The binder covered a largely helical surface of a DUF721 domain-containing protein from Candidatus Berkelbacteria. This surface ran from a hydrophobic patch near the N-terminus, along a helix of mixed nonpolar and charged residues, to a neighboring strand. All the complexes described here were modeled, and every outcome was a prediction drawn from those models rather than a measurement.

Target sequence: MKKIDHFLRHNPKYSRLQKPLEAARICDAARKEARGRFEVVSFKQGLLTVGVSDSSQAANLQAESQMIINEINEKVGERAVKNIRFKIQ

Starting minibinder, 90 residues: SEKEKAKKVKKILKEAIKQLKKIGKKSKTDEDKELAKAAVEVIEDLRKEKGFDADAVKEFLKALLETLKGLFGKAAKEVLDKLKKELDEI

Backbone model:
């Protein structure tokens, strides 16, 4: 358990950090799983949006999307990511 | 003294707000922007708190800065680490 999580659990005055921190941790795990293949854009309500360089890369990663989801969720220890959306950027 | 410790901690809170606002403006994701915004709001509330507990605020801010420097990326890491080190000197 990270030290900040102790403060959040025991002090209601810090509670507005809880959801933003969870979302940022999910995006961080996704960045680590990306390994240069995509750029994390956003995470909202279970939907991870990522950017890729072209449609061929998007198609390749889309075929692996469930594996990517599973690896991110394993890193964060919960079923946070439900879907990935790929954007060409 | 306790009064001087509180003054030093409040100075670091003010600088942390300044730097976190900059980090939020430069962030590429909404999630990092929202985290920076929430951190600023919490720190602003702590500065205004009646009966300012310098030791408790110091320990919270140390934990927050350590967590944030791991999440925000390399440029932010240097700035936040500097603030954490200054806080440790108190």
């Amino acid at each position: 358990m990270k030290k900040i999580d102790h403060f959040l659990r025991h002090n209601p005055k810090y509670s507005r950090l809880q959801k933003p921190l969870e979302a940022a941790r999910i995006c961080d795990a996704a960045r680590k799983e990306a390994r240069g293949r995509f750029e994390v854009v956003s995470f909202k309500q279970g939907l991870l949006t990522v950017g890729v360089s072209d449609s061929s890369q998007a198609a390749n990663l889309q075929a692996e999307s469930q594996m990517i989801i599973n690896e991110i969720n394993e890193k964060v220890g919960e079923r946070a990511v439900k879907n990935i959306r790929f954007k060409i950027q | 003294s306790e009064k001087e410790k509180a003054k030093k901690v409040k100075k670091i809170l003010k600088e942390a707000i300044k730097q976190l606002k900059k980090i939020g403006k430069k962030s590429k994701t909404d999630e990092d922007k929202e985290l920076a915004k929430a951190a600023v709001e919490v720190i602003e509330d702590l500065r205004k708190e009646k009966g300012f507990d310098a030791d408790a605020v110091k320990e919270f801010l140390k934990a927050l800065l350590e967590t944030l420097k791991g999440l925000f990326g390399k440029a932010a890491k240097e700035v936040l680490d500097k603030l954490k080190k200054e806080l440790d000197e108190i």

The binder's second helix lay along target residues Tyr14, Leu17, Pro20 and Ala24, with salt bridges to Arg31 at one end and Arg16 at the other. Its third helix covered the target's Ile4 and Phe7 and reached across to Arg25 and Asp28. Each design was made from the best one so far, the current lead, beginning with this sequence.

## Design 1: Val42 and Glu59

With isoleucine in place of Val42 and glutamine in place of Glu59, predicted binding was essentially unchanged. Isoleucine, one carbon larger than valine, met the same target residues from the second helix: Tyr14, Arg16 and Leu17. Position 59, on the third helix, only grazed the target's Phe7, charged or not. Neither substitution was kept.

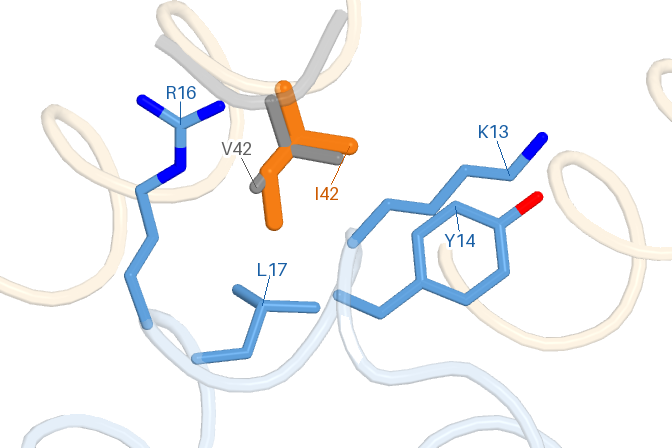
Isoleucine (orange) in place of Val42 (gray), with target residues Lys13, Tyr14, Arg16 and Leu17 in blue. Here and below, any dashes link polar atoms that lie close in one sampled model; a bond that most other predictions lack is treated as absent in the text.

## Design 2: Ala38

Leucine in place of Ala38 also left predicted binding about the same. Alanine had touched the target's Leu17 and Pro20, whereas the larger leucine touched only Pro20, and the binder's Phe60 lost contact with Leu17 as well. The extra bulk on the second helix found no new partner, and alanine stayed.

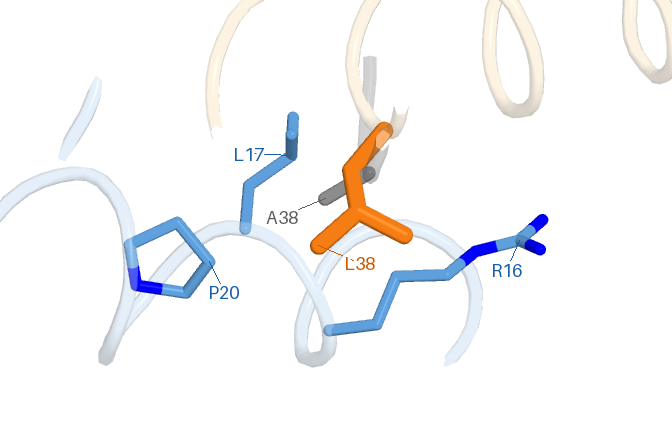
Leucine in place of Ala38, beside target residues Arg16, Leu17 and Pro20.

## Design 3: Glu31 and Asp45

Lysine in place of Glu31, with threonine in place of Asp45, sharply reduced predicted binding. Near the start of the second helix, Glu31 had hydrogen-bonded to the backbone of the target's Phe43, while Asp45 had paired with its Arg16. Neither replacement held a steady contact, the binder shifted, and its polar links to the target's Arg31 disappeared. Losing two polar anchors probably unsettled the pose, although their separate shares were unclear.

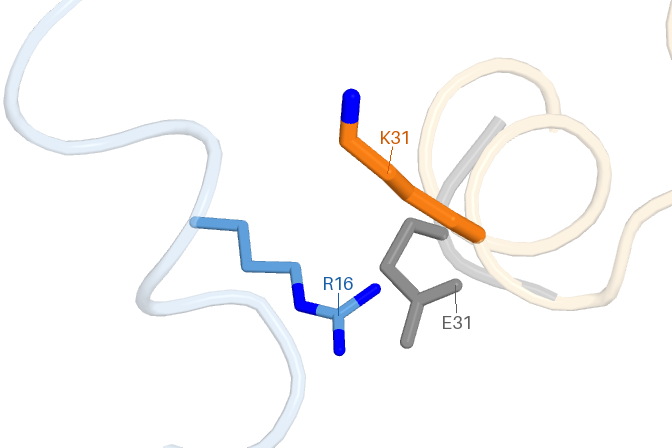
Lysine in place of Glu31, with the earlier binder overlaid on the new pose and target Arg16 drawn.

## Design 4: Phe60 and Ala63

A design with leucine in place of Phe60 and valine in place of Ala63 underperformed in silico. From the third helix, the phenylalanine ring had spanned the target's Ile4, Phe7, Tyr14 and Leu17, but leucine reached only Phe7. Val63 kept the target's Lys3 and Ile4 and lost Phe7. Together, the substitutions appeared to leave the hydrophobic patch less well covered.

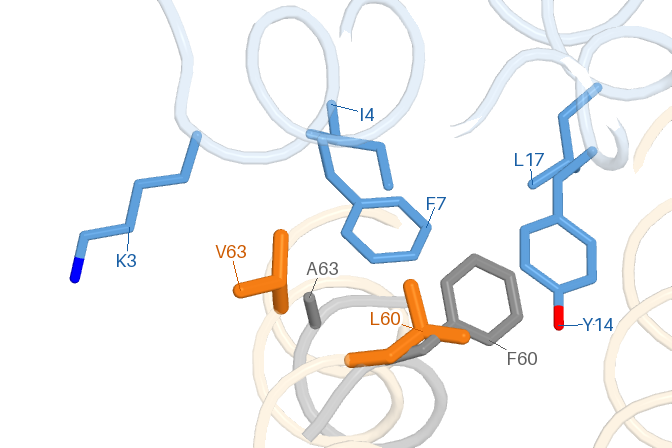
Leucine in place of Phe60 and valine in place of Ala63, with target Lys3, Ile4, Phe7, Tyr14 and Leu17.

## Design 5: Thr29 and Glu31

Valine in place of Thr29 and asparagine in place of Glu31 improved predicted binding, and both were carried forward. In the loop before the second helix, Val29 traded a hydrogen bond to the target's Arg31 for nonpolar contact with Cys27. The shorter, neutral Asn31 preserved the bond to the target's Phe43 backbone. Between them, the binder's Asp30 gained a backbone-to-backbone hydrogen bond with the target's Val41 and a contact with Ser42. The pair may have seated this segment better against the strand.

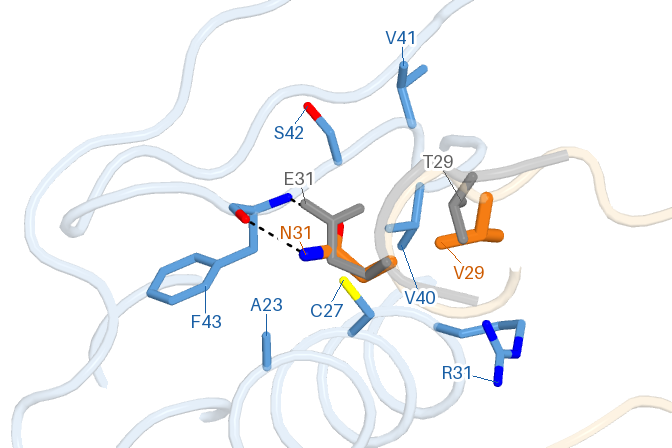
Valine in place of Thr29 and asparagine in place of Glu31, near target Cys27, Arg31 and Val40 through Phe43.

## Design 6: Asn31 and Leu35

Carrying phenylalanine in place of Asn31 and valine in place of Leu35, this design fell far short of the current lead in silico. Phe31 touched the target's Ala24, Cys27 and Arg31, but its ring could not replace the hydrogen bond to Phe43. One helical turn along, Leu35 had covered the target's Pro20, Leu21 and Ala24, and the shorter valine retained only Pro20. Either loss could have mattered.

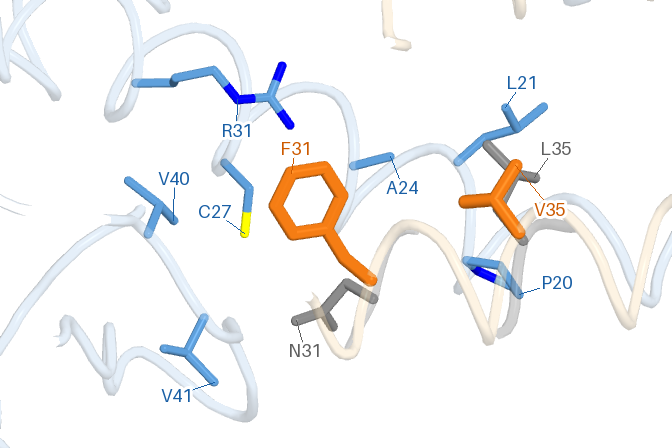
Phenylalanine in place of Asn31 and valine in place of Leu35, with target Pro20, Leu21, Ala24, Cys27 and Arg31.

## Design 7: Leu35 and Ala39

With asparagine in place of Leu35 and methionine in place of Ala39, predicted binding was greatly reduced. Asn35 hydrogen-bonded to the backbone of the target's Pro20 but gave up Leu21 and Ala24. Met39 reached the target's Leu17 and Leu21, where alanine had only brushed Leu17. Putting a polar amide against a nonpolar surface plausibly cost more than these contacts returned, though methionine may have contributed too.

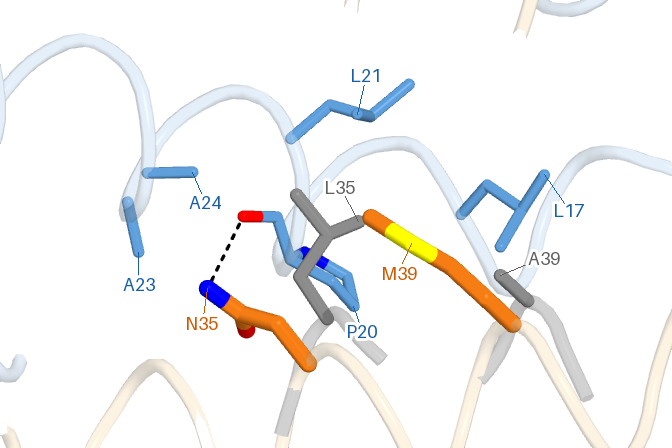
Asparagine in place of Leu35 and methionine in place of Ala39, with target Leu17, Pro20, Leu21 and Ala24.

## Design 8: Asp32

Phenylalanine in place of Asp32 outperformed the current lead in silico and was kept. Aspartate had formed a salt bridge with the target's Arg31, whereas the ring lay against Ala24, Asp28 and Arg31. Even charged side chains offer carbon atoms to rest against, and this broader contact was apparently worth more than the ion pair.

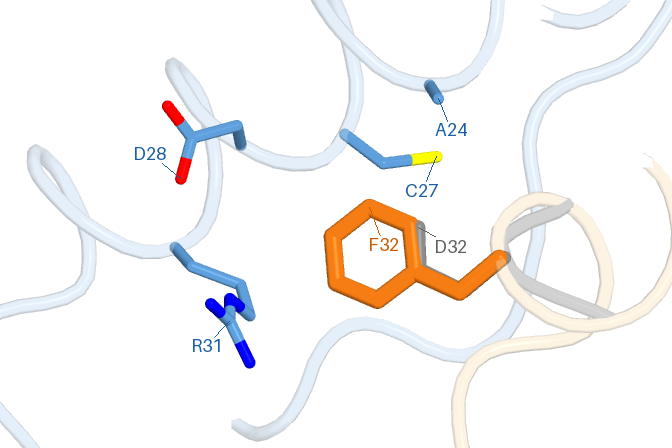
Phenylalanine in place of Asp32, beside target Ala24, Cys27, Asp28 and Arg31.

## Design 9: Phe60

Arginine in place of Phe60 reduced predicted binding. The ring's contacts with the target's Ile4, Phe7, Tyr14 and Leu17 gave way to glancing ones with Phe7 and Asn11, and the binder's Ala63 lost the target's Lys3 and Ile4. A flexible, charged side chain was probably a poor match for this oily patch.

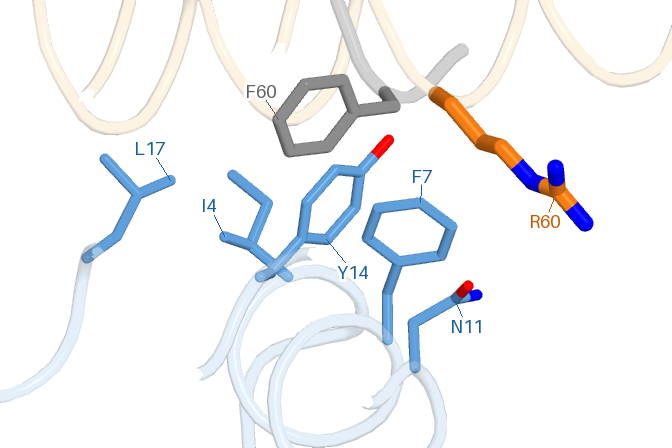
Arginine in place of Phe60, with target Ile4, Phe7, Asn11, Tyr14 and Leu17.

## Design 10: Phe32 and Glu34

The combination of valine in place of Phe32 and tyrosine in place of Glu34 underperformed in silico. Val32 made no lasting contact with the target, and the binder's Leu71 lost a backbone hydrogen bond to the target's Arg31. Tyr34 settled against the target's Pro20, which glutamate had scarcely reached, but this seemingly did not make up for the missing ring at position 32.

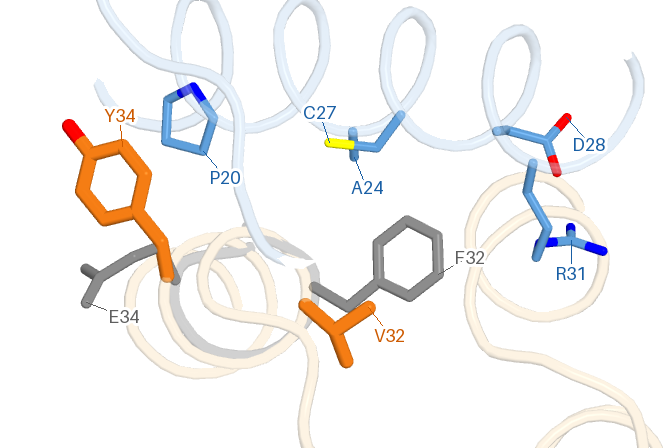
Valine in place of Phe32 and tyrosine in place of Glu34, with target Pro20, Ala24, Asp28 and Arg31.

## Design 11: Phe60

Leucine in place of Phe60, this time alone, reduced predicted binding. Once again it touched the target's Phe7 and missed Ile4, Tyr14 and Leu17. With no second substitution involved, the result suggested that being hydrophobic was not enough here, and that the ring's reach and flat shape mattered.

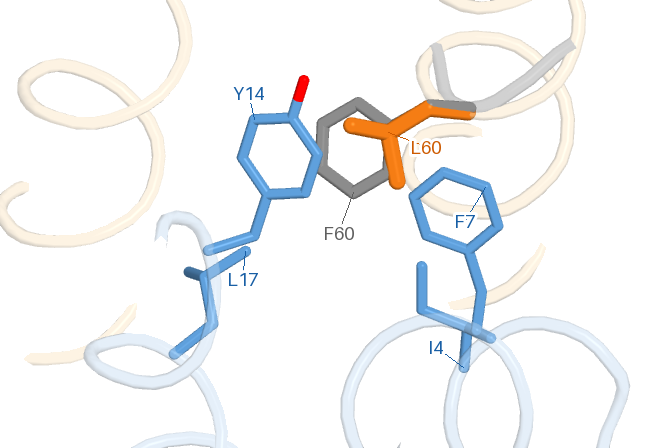
Leucine in place of Phe60, with target Ile4, Phe7, Tyr14 and Leu17.

## Design 12: Phe60

With tyrosine in place of Phe60, the binder underperformed the current lead in silico. The ring kept the target's Ile4, Phe7 and Tyr14 but lost Leu17, and the binder's Ala63 lost Ile4. The Leu17 contact had also vanished without penalty in design 2, so it was an incomplete explanation. The added hydroxyl may have been costly to accommodate among nonpolar neighbors.

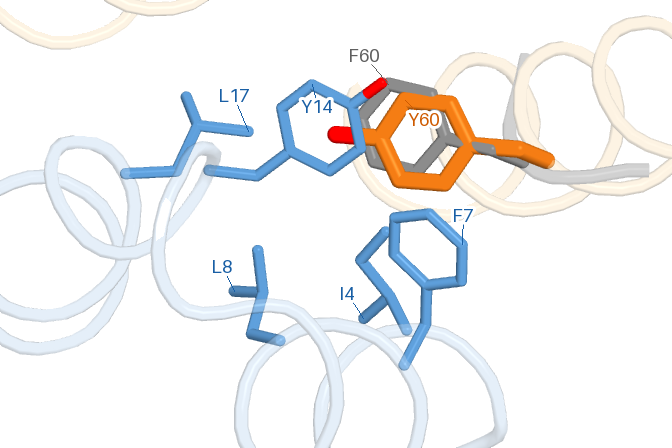
Tyrosine in place of Phe60, with target Ile4, Phe7, Leu8, Tyr14 and Leu17.

## Design 13: Leu46 and Glu59

Valine in place of Leu46 and glycine in place of Glu59 made no clear difference to predicted binding. Late in the second helix, leucine had touched the target's Lys13 and Tyr14, and valine held on to Tyr14 alone. Position 59 still just skimmed the target's Phe7. Both sites seemed peripheral, and the current lead stood.

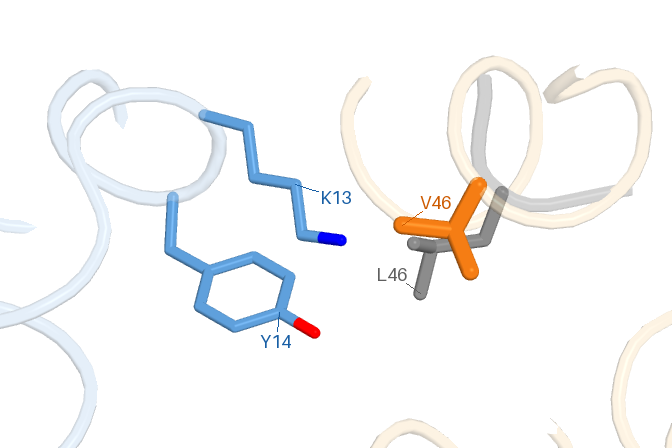
Valine in place of Leu46, beside target Lys13 and Tyr14.

## Design 14: Glu34 and Thr67

A design with isoleucine in place of Glu34 and valine in place of Thr67 roughly matched the current lead in silico. Ile34 made fuller contact with the target's Pro20, to no evident benefit. On the third helix, valine, which resembles threonine in shape, met the same target residues, Ile4 and Leu21. Neither substitution was carried forward.

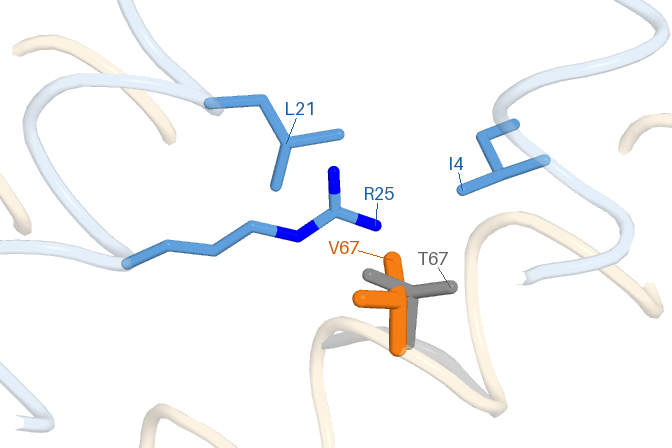
Valine in place of Thr67, with target Ile4, Leu21 and Arg25.

## Design 15: Asn31 and Phe60

Isoleucine in place of Asn31, together with valine in place of Phe60, reduced predicted binding by a wide margin. Ile31 rested on the target's Ala23, Ala24 and Cys27 but offered no hydrogen bond to Phe43, and the binder's Asp30 lost its hold on the target's Val41 and Ser42. Val60 reached only Phe7 of the target's hydrophobic patch. Disturbing two separate parts of the interface likely explained the size of the drop.

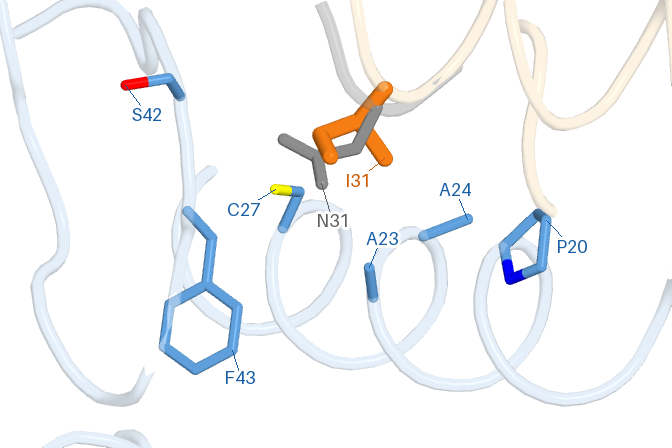
Isoleucine in place of Asn31, with target Ala23, Ala24, Cys27, Ser42 and Phe43.

## Design 16: Ala39

With glycine in place of Ala39, predicted binding was effectively unchanged. Both residues made only marginal contact with the target's Leu17, so the methyl group probably added little to the interface. Alanine was retained.

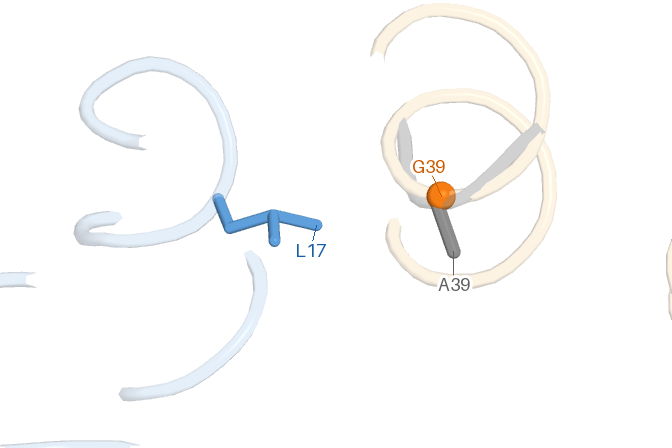
Glycine in place of Ala39, near target Leu17.

## What the predictions favored

The best binder overall was design 8, which far outperformed the starting sequence in silico and had a confidently modeled interface. It carried valine in place of Thr29, asparagine in place of Glu31 and phenylalanine in place of Asp32.

Final sequence: SEKEKAKKVKKILKEAIKQLKKIGKKSKVDNFKELAKAAVEVIEDLRKEKGFDADAVKEFLKALLETLKGLFGKAAKEVLDKLKKELDEI

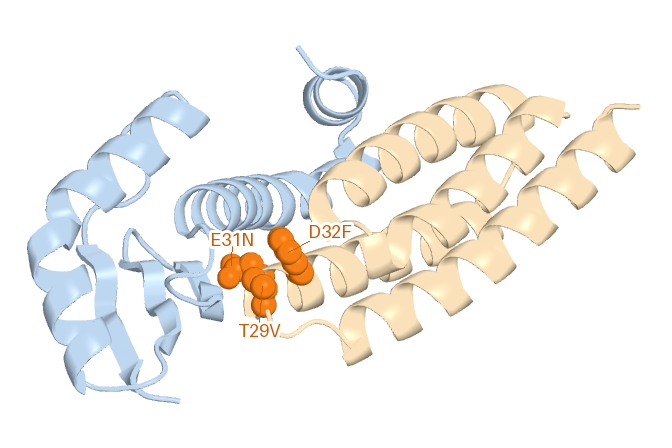
The final complex, with the target in pale blue, the binder in pale orange and the side chains that differ from the start as orange spheres.

Beside the target's strand, the predictions favored a side chain at binder position 31 that could hydrogen-bond to the Phe43 backbone, with asparagine doing best when paired with Val29. Along the target's helix, they favored substantial nonpolar side chains: the binder's Phe32 across Ala24, Asp28 and Arg31, and its Leu35 over Pro20, Leu21 and Ala24. The evidence for positions 29, 31 and 35 came only from paired substitutions. At binder position 60, phenylalanine suited the target's Ile4, Phe7, Tyr14 and Leu17 better than any alternative tried. The binder's Glu41, Asp45 and Glu49 supplied salt bridges to the target's Arg16 and Lys13, although none was tested alone.

The modest changes tried at binder positions 38, 42, 46, 59 and 67 made little predicted difference. The choices to avoid, according to the models, were giving up the hydrogen bond at position 31, shortening the nonpolar side chains at 32 or 35, making 35 polar, and putting a smaller, charged or hydroxyl-bearing residue in place of Phe60.